# Designing a minibinder against a DUF6795 domain-containing protein

The target is a DUF6795 domain-containing protein from Alteromonadales.

Target sequence: MLGMLRKKYTVELCPEVKGQLTINGLPVKNQVVERSLTYGDEEYTDSAITDSNGHFSFNNKQLQSHFPGNILHEPIVRQAIYVDYKDDNYLLWHAYQDGTEPAVEFEQMLERIVAELTTPEKEFRIPSQTIDGKSYKIYSICNW

Starting binder: RFRRRLSRFIRRYLRRMRRRYPRYFRKYLGLDDDDDDIDIDNLSDDELERLYHDFFRFRLRLRR

In silico complex, binder last:
Amino acid sequence: MLGMLRKKYTVELCPEVKGQLTINGLPVKNQVVERSLTYGDEEYTDSAITDSNGHFSFNNKQLQSHFPGNILHEPIVRQAIYVDYKDDNYLLWHAYQDGTEPAVEFEQMLERIVAELTTPEKEFRIPSQTIDGKSYKIYSICNW
Amino acid sequence: RFRRRLSRFIRRYLRRMRRRYPRYFRKYLGLDDDDDDIDIDNLSDDELERLYHDFFRFRLRLRR
């Protein structure tokens, strides 16, 4: 009975992801792409496989949680997308989502991942379009 | 606000990893048995985020 009184919240851990893998401009086919999402000390993983043009996608990831109703809860989601290709690991996305919904900047960047495997990993600092003085740090081999 | 929450999140994670996987944690940092542990509480926000990212990358390489 008391469990029925606890409010549940929808938490979107990661938006839809759409991207392409290339190496020297050529598609990387049939390659597993891994996604790892961390929220509330739990890790949620899934994978996708690139097609003949090197394209892959992930659905958005949502869950129901009582955690947002707890004033001690720190609503942070760690997001990682990576590829293990020919004995090396390539990081397409490593960032922290602030809150229970993706920022619009994350939605825009994750829907057009372009990952050329010869590109070195960089640190991106992306200013928030809506919150003055706020920025997001993202590690990735991609370009936007 | 977000940076403070993120810093607390990262410190909690790093302390947990140091406790659970002390040899991997020290190996990544280049610490031998005689070296003191890193003082996580005195790292800046940028140092914390960099350290966590580098440690995550190190762990990914070990999974191979």

Every structure and change in binding described here is a prediction, not a measurement.

## p.Ser7Ala + p.Arg57Met

Binder Ser7, in helix 1, has no steady target contact. Arg57, in helix 3, forms a salt bridge with target Glu121 and hydrogen-bonds to the backbone of target Asn89. Within the binder, these substitutions greatly increase predicted affinity.

Met57 rests against target Asn89, and binder Arg59 gains a salt bridge with target Glu43. A nonpolar side chain may suit position 57, though Ala7 could also help by stabilizing its helix. This design becomes the parent for further substitutions.

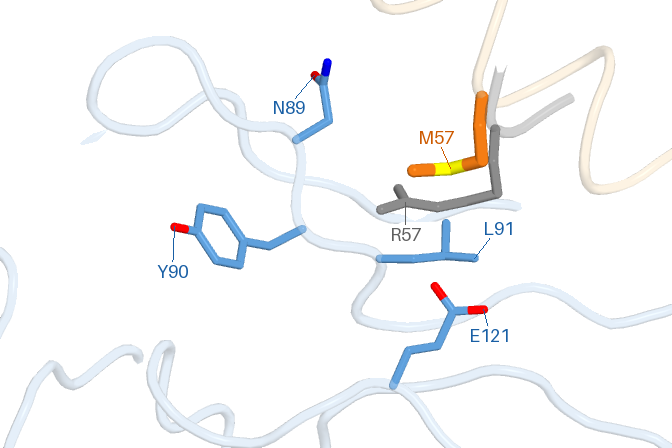
The p.Arg57Met substitution, with the old side chain gray, the new one orange, and target Asn89, Tyr90, Leu91 and Glu121 blue. Throughout, dashed lines are the polar contacts of just the one model drawn; some don't hold up in repeat predictions, and the text doesn't count them.

## p.Leu60Phe + p.Arg63Tyr

Binder Leu60 lies against target Tyr82 and Asn89, while Arg63 pairs with target Glu34 and hydrogen-bonds to Tyr82. Once both are replaced, the binder is expected to grip far more loosely than the parent.

No reliable bound structure emerges. Crowding at position 60 or the lost salt bridge could be responsible.

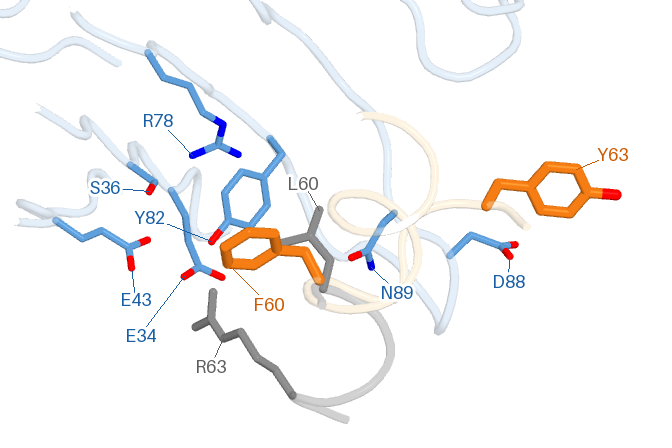
The p.Leu60Phe + p.Arg63Tyr substitutions near target Glu34, Tyr82 and Asn89.

## p.Phe9Trp + p.Ile40Leu + p.Leu60Ile

Binder Phe9 touches target Ile76, Arg78 and Tyr96, loop residue Ile40 has no steady partner, and Leu60 meets target Tyr82 and Asn89. Consider this trio, which worsens predicted binding.

Trp9 adds contacts with target Thr38, Val77 and the Gly40 backbone, and Ile60 keeps leucine's partners. Binder Ile10 loses target Tyr96, which may offset the gains.

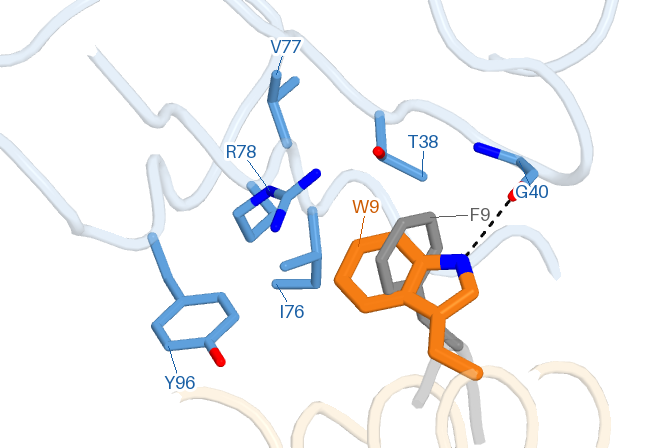
The p.Phe9Trp substitution near target Thr38, Ile76, Arg78 and Tyr96, with the old binder laid onto the new pose.

## p.Met17Gln + p.Leu60Ile

Binder Met17 makes no lasting target contact, whereas Leu60 sits on target Tyr82 and Asn89. What this pair does to modelled binding is weaken it.

Gln17 stays unengaged and Ile60 keeps the same neighbors, but binder Ile10 again leaves target Tyr96. A shift in helix 1 is plausible, though neither substitution is isolated.

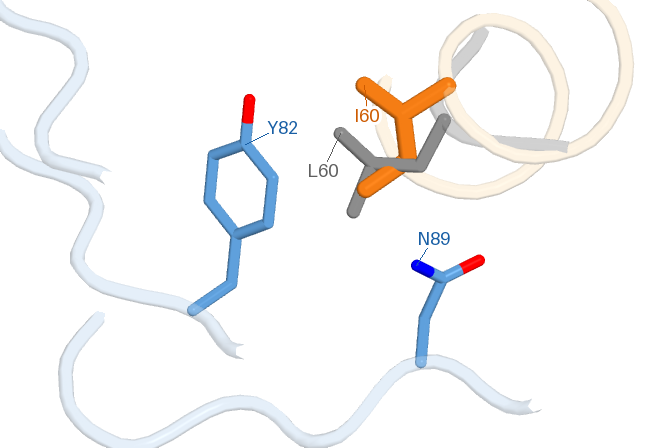
The p.Leu60Ile substitution beside target Tyr82 and Asn89.

## p.Ile10Arg + p.Arg59Glu + p.Arg64Ala

Binder Ile10 touches target Tyr96, Arg59 pairs with target Glu43, and the terminal Arg64 leans on target Asp87. This variant is predicted to be affinity-lowering.

Arg10 only grazes Tyr96, Glu59 has no steady partner, and Ala64 meets target Asp84. Reversing the charge opposite Glu43 probably hurts, as may the loss of binder Arg16's salt bridge with target Asp41.

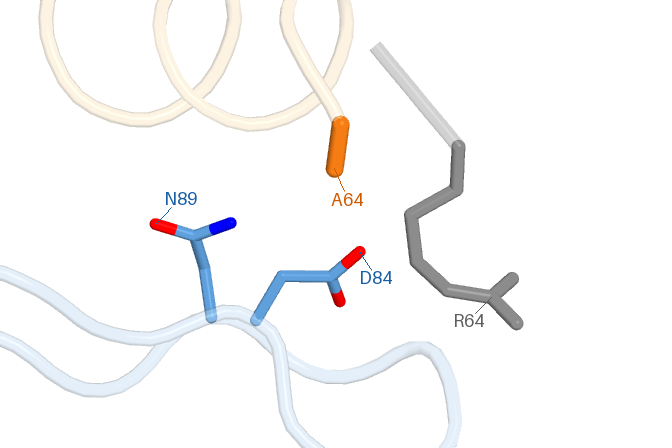
The p.Arg64Ala substitution near target Asp84 and Asn89, with the old binder laid onto the new pose.

## p.Phe2Met + p.Tyr52Leu + p.Phe56Leu

Binder Phe2 contacts target Ile76, Asp98 and Lys134; Tyr52 covers target Arg78 and Tyr96; and Phe56 covers target Arg78, Ala80 and Tyr82. Within the binder, replacing these rings sharply decreases computed affinity.

The binder cannot be placed with confidence. Removing so much flat aromatic surface may loosen both contact helices together.

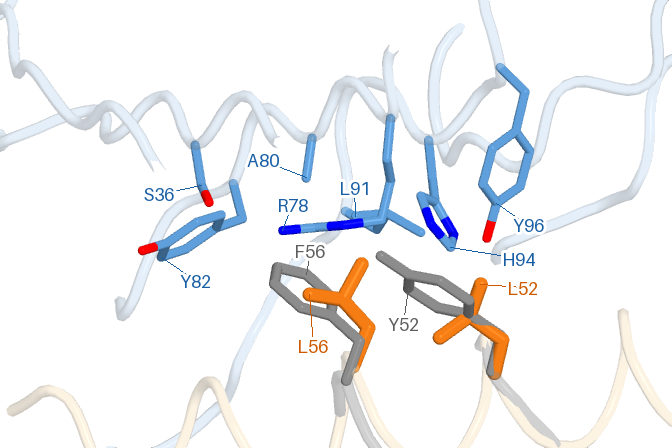
The p.Tyr52Leu + p.Phe56Leu substitutions near target Arg78, Ala80, Tyr82 and Tyr96.

## p.Arg12Met + p.His53Gln + p.Leu60Met

Binder Arg12 pairs with target Asp41, His53 hydrogen-bonds to target Glu121 and touches Tyr139, and Leu60 meets target Tyr82 and Asn89. Once these substitutions are made, the predicted grip is much looser than the parent's.

The bound arrangement is uncertain. Losing arginine's charge or histidine's ring could matter, as could a more flexible chain at position 60.

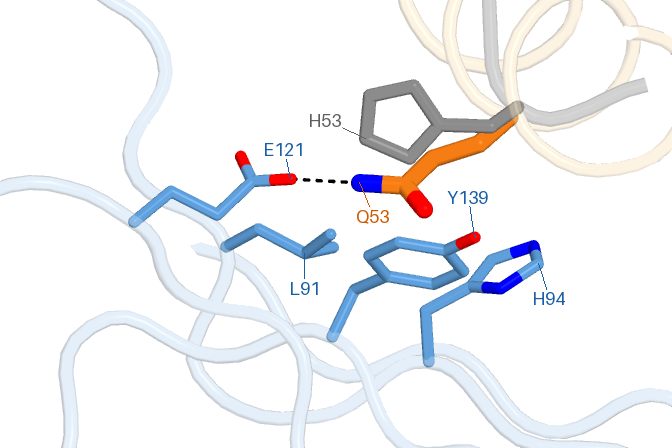
The p.His53Gln substitution among target Leu91, His94, Glu121 and Tyr139.

## p.Asp46Gln + p.Arg61Glu

Binder Asp46 forms a salt bridge with target Lys137, and Arg61 just brushes target Asn89. Consider this pair, which makes modelled binding far worse.

There is no dependable complex to inspect. Neutral glutamine cannot keep the salt bridge, and Glu61 might be repelled by the target's acidic residues near Asn89.

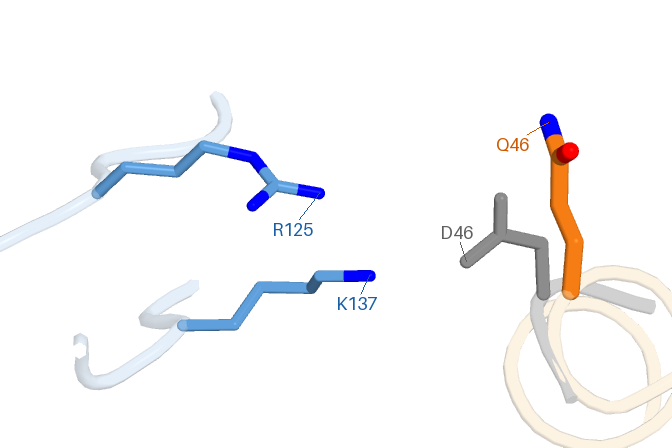
The p.Asp46Gln substitution near target Arg125 and Lys137.

## p.Arg8Leu + p.Arg59Pro + p.Leu60Lys

Binder Arg8 and Arg59 pair with target Glu74 and Glu43 respectively, and Leu60 touches target Tyr82 and Asn89. What these substitutions do to predicted binding is weaken it severely.

The new contacts are unknown. Both salt bridges become impossible, and proline, which lacks a backbone hydrogen-bond donor, probably disrupts helix 3.

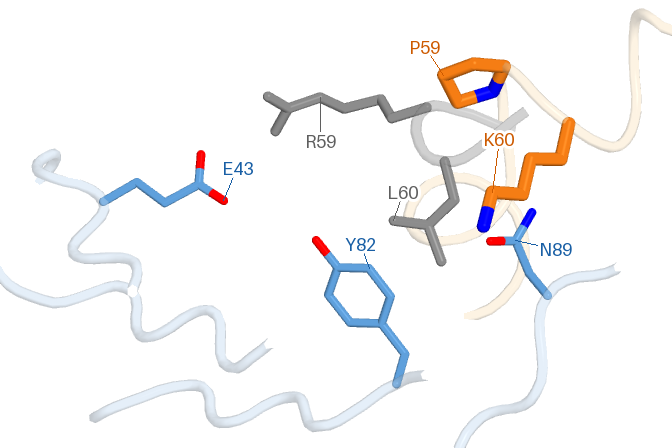
The p.Arg59Pro + p.Leu60Lys substitutions near target Glu43, Tyr82 and Asn89, with the variant laid onto the parent's pose.

## p.Phe56Leu + p.Arg59Gln

Binder Phe56 spans target Arg78, Ala80 and Tyr82, while Arg59 pairs with target Glu43. This variant is computed to be strongly affinity-lowering.

Leu56 touches target Arg78 and His94 but misses Ala80 and Tyr82, and Gln59 finds no steady partner. Binder Phe9 and Ile10 also lose target Tyr96, suggesting that changes in helix 3 can unseat helix 1.

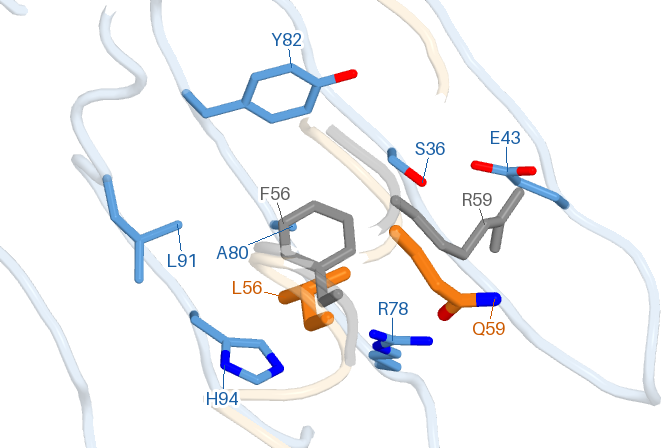
The p.Phe56Leu + p.Arg59Gln substitutions near target Glu43, Arg78, Ala80, Tyr82 and His94.

## p.Phe9Trp + p.Ile40Leu + p.Tyr52Leu

Binder Phe9 and Tyr52 both touch target Arg78 and Tyr96, with Phe9 also reaching target Ile76. Ile40 has no steady contact. Within the binder, these substitutions increase predicted affinity.

Trp9 keeps phenylalanine's partners and, along with binder Tyr13, reaches target Thr38. Leu52 retains only Arg78, and Leu40 stays unengaged. Trp9 and Leu40 fared worse alongside p.Leu60Ile, so perhaps a smaller residue 52 makes room for tryptophan. This design becomes the parent.

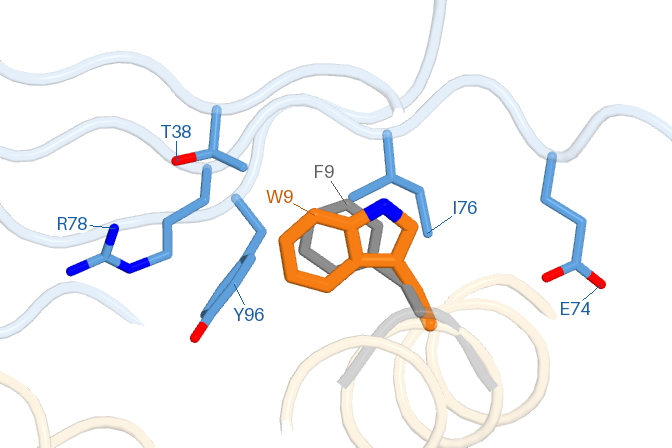
The p.Phe9Trp substitution among target Thr38, Ile76, Arg78 and Tyr96.

## p.Phe2Trp + p.Arg64Asp

Binder Phe2 touches target Ile76, Tyr96, Asp98 and Lys134. Arg64 pairs with target Asp84 and hydrogen-bonds to the target backbone at Asp87 and Asp88. Once both are replaced, the binder is expected to grip about as tightly as the parent.

Trp2 keeps the same partners, while Asp64 disengages. The terminal contacts may be worth little, unless tryptophan compensates. The parent stays.

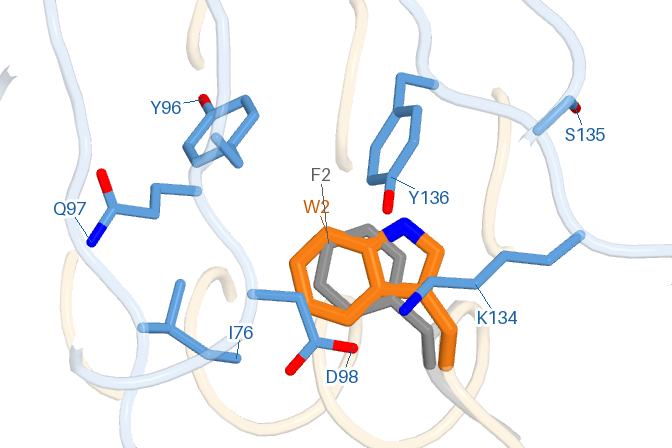
The p.Phe2Trp substitution near target Ile76, Tyr96, Asp98 and Lys134.

## p.Ile10Glu + p.Leu52Trp

Binder Ile10 rests on target Tyr96, and Leu52 on target Arg78. Consider this combination, which greatly worsens computed binding.

No trustworthy placement results. Glutamate may be costly to bury against Tyr96, and Trp52 may compete with binder Trp9 for space.

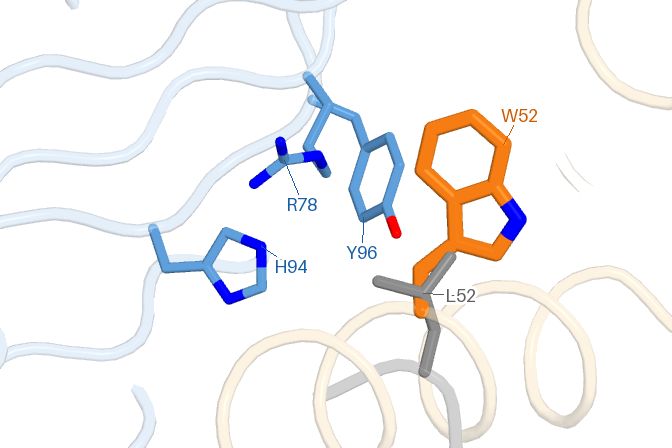
The p.Leu52Trp substitution beside target Arg78, His94 and Tyr96.

## p.Phe2Tyr + p.Arg64Ala

Binder Phe2 sits among target Ile76, Tyr96, Asp98 and Lys134, and Arg64 engages target Asp84, Asp87 and Asp88. What this pair does to predicted binding is leave it roughly as is.

Tyr2 hydrogen-bonds to the Tyr96 backbone and reaches target Tyr136, while Ala64 makes only glancing contact. Again, the terminal arginine looks dispensable, and the parent is kept.

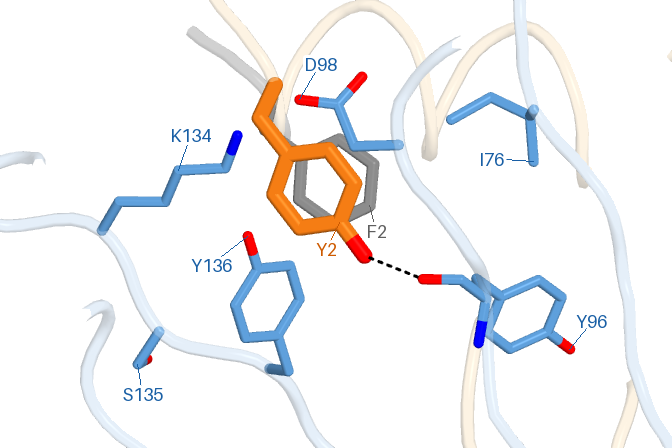
The p.Phe2Tyr substitution near target Ile76, Tyr96, Lys134 and Tyr136.

## p.Phe2Met + p.Leu60Phe

Binder Phe2 occupies the patch around target Ile76 and Lys134, and Leu60 touches target Tyr82 and Asn89, with its backbone hydrogen-bonded to the latter. This variant is predicted to be strongly affinity-lowering.

Its position on the target is unresolved. Each substitution appeared in an earlier large loss, so either removing a ring at 2 or adding one at 60 may be responsible.

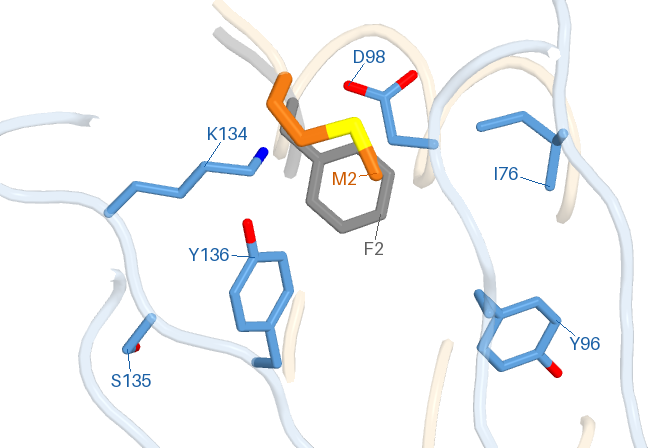
The p.Phe2Met substitution near target Ile76, Tyr96, Asp98 and Lys134.

## p.Leu6Phe + p.Arg16His

Binder Leu6 contacts target Ile76 and Tyr96, and Arg16 forms a salt bridge with target Asp41. Within the binder, these substitutions greatly decrease modelled affinity.

Phe6 keeps leucine's partners, but the shorter, mostly neutral His16 loses Asp41. Binder Trp9 and Tyr13 both leave target Thr38, suggesting that extra bulk or the missing salt bridge displaces helix 1.

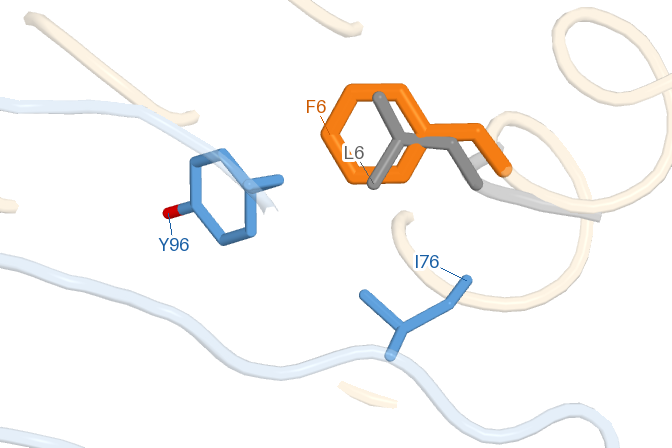
The p.Leu6Phe substitution beside target Ile76 and Tyr96.

## p.Arg4Glu + p.Leu60Ile

Binder Arg4 has no steady partner, while Leu60 lies against target Tyr82 and Asn89. Once these substitutions are made, the binder is expected to grip more tightly than the parent.

Glu4 stays unengaged, Ile60 keeps both neighbors without the backbone hydrogen bond, and binder Phe56 gains target Ser36. These contacts hardly explain the gain. Since Ile60 also appeared in weaker designs, its effect may depend on context, or Glu4 may stabilize the arginine-rich helix 1. This design becomes the parent.

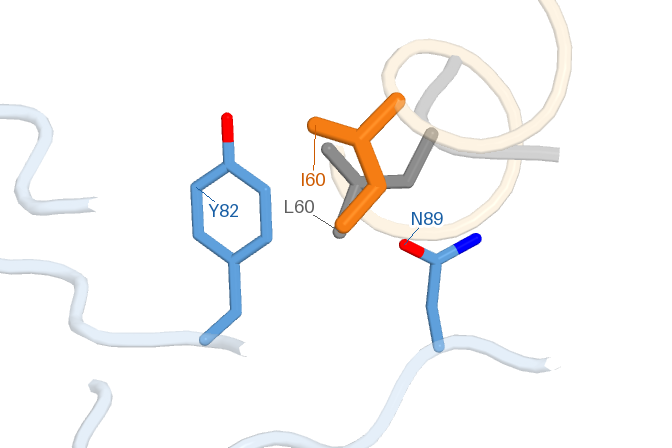
The p.Leu60Ile substitution next to target Tyr82 and Asn89.

## p.Phe2Tyr + p.Leu52Lys + p.Ile60Leu

Binder Phe2 touches target Ile76, Asp98 and Lys134; Leu52 skims target Arg78, His94 and Tyr96; and Ile60 meets target Tyr82 and Asn89. Consider this trio, which worsens predicted binding.

Tyr2 and Lys52 both hydrogen-bond to Tyr96, and Leu60 keeps isoleucine's partners. However, Lys52 puts positive charge beside target Arg78, which binder Trp9 stops touching. Repulsion may outweigh the new bonds.

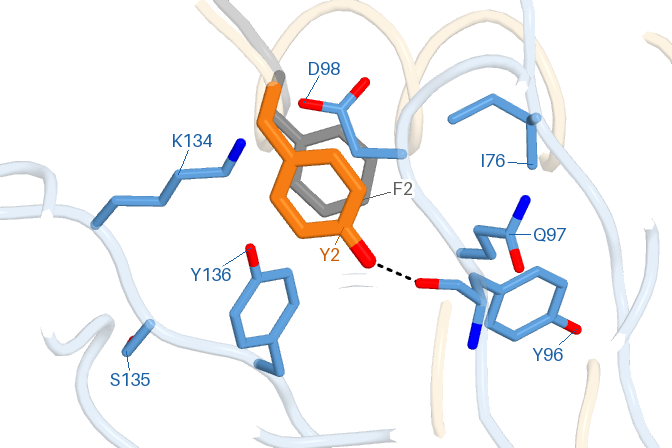
The p.Phe2Tyr substitution among target Ile76, Tyr96, Asp98 and Tyr136.

## p.Asp46Glu + p.Phe56Leu

Binder Asp46 pairs with target Lys137, and Phe56 covers target Ser36, Arg78, Ala80 and Tyr82. This variant is computed to be strongly affinity-lowering.

Glu46 loses the salt bridge despite keeping its charge, and Leu56 trades Ser36 and Tyr82 for target His94. Binder Arg50 also releases target Glu123 and Tyr139, so helix 3 seems sensitive to side-chain length and shape.

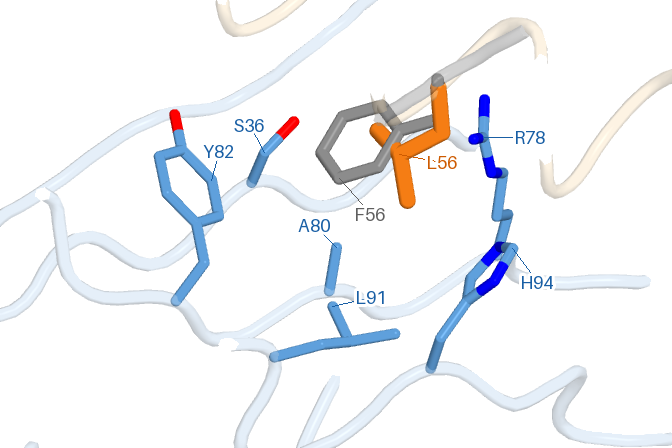
The p.Phe56Leu substitution near target Ser36, Arg78, Ala80, Tyr82 and His94.

## The final design

The best design carries p.Arg4Glu + p.Ser7Ala + p.Phe9Trp + p.Ile40Leu + p.Tyr52Leu + p.Arg57Met + p.Leu60Ile, and is predicted to bind far better than the start, with a confidently modelled interface.

Final sequence: RFRERLARWIRRYLRRMRRRYPRYFRKYLGLDDDDDDIDLDNLSDDELERLLHDFFMFRIRLRR

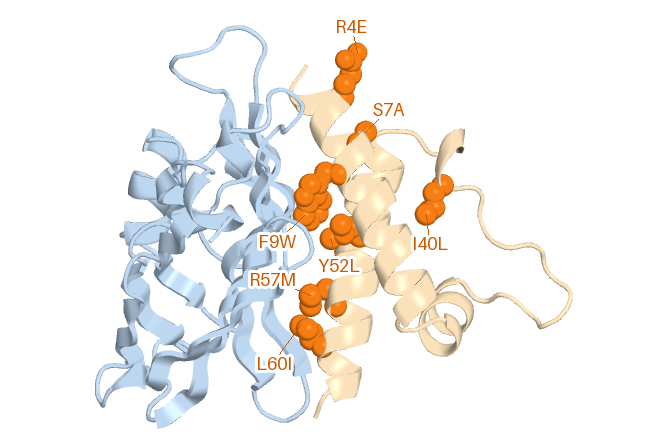
The final complex, with the target pale blue, the binder pale orange and side chains that differ from the start as orange spheres.

## What this target wants

The predictions favor nonpolar coverage of the target's strands, although every design changes several residues, so single-position preferences are inferences. In binder helix 1, they favor an aromatic residue at 2, Leu6, Trp9 and Ile10 around target Ile76 and Tyr96. In helix 3, they favor Phe56 over target Arg78, Ala80 and Tyr82, a modest Leu52 alongside Trp9, and Met57 and a branched aliphatic residue at 60 near target Asn89.

Around this core, the favored designs keep complementary charges: binder Arg16, Asp46 and Arg59 face target Asp41, Lys137 and Glu43 respectively, while binder His53 hydrogen-bonds to target Glu121. The binder's terminal arginine appears more negotiable.

The predictions disfavor designs that remove the rings at binder positions 2 or 56, put phenylalanine at 60, add charge at 10 or 52, place proline in helix 3, or break those flanking salt bridges.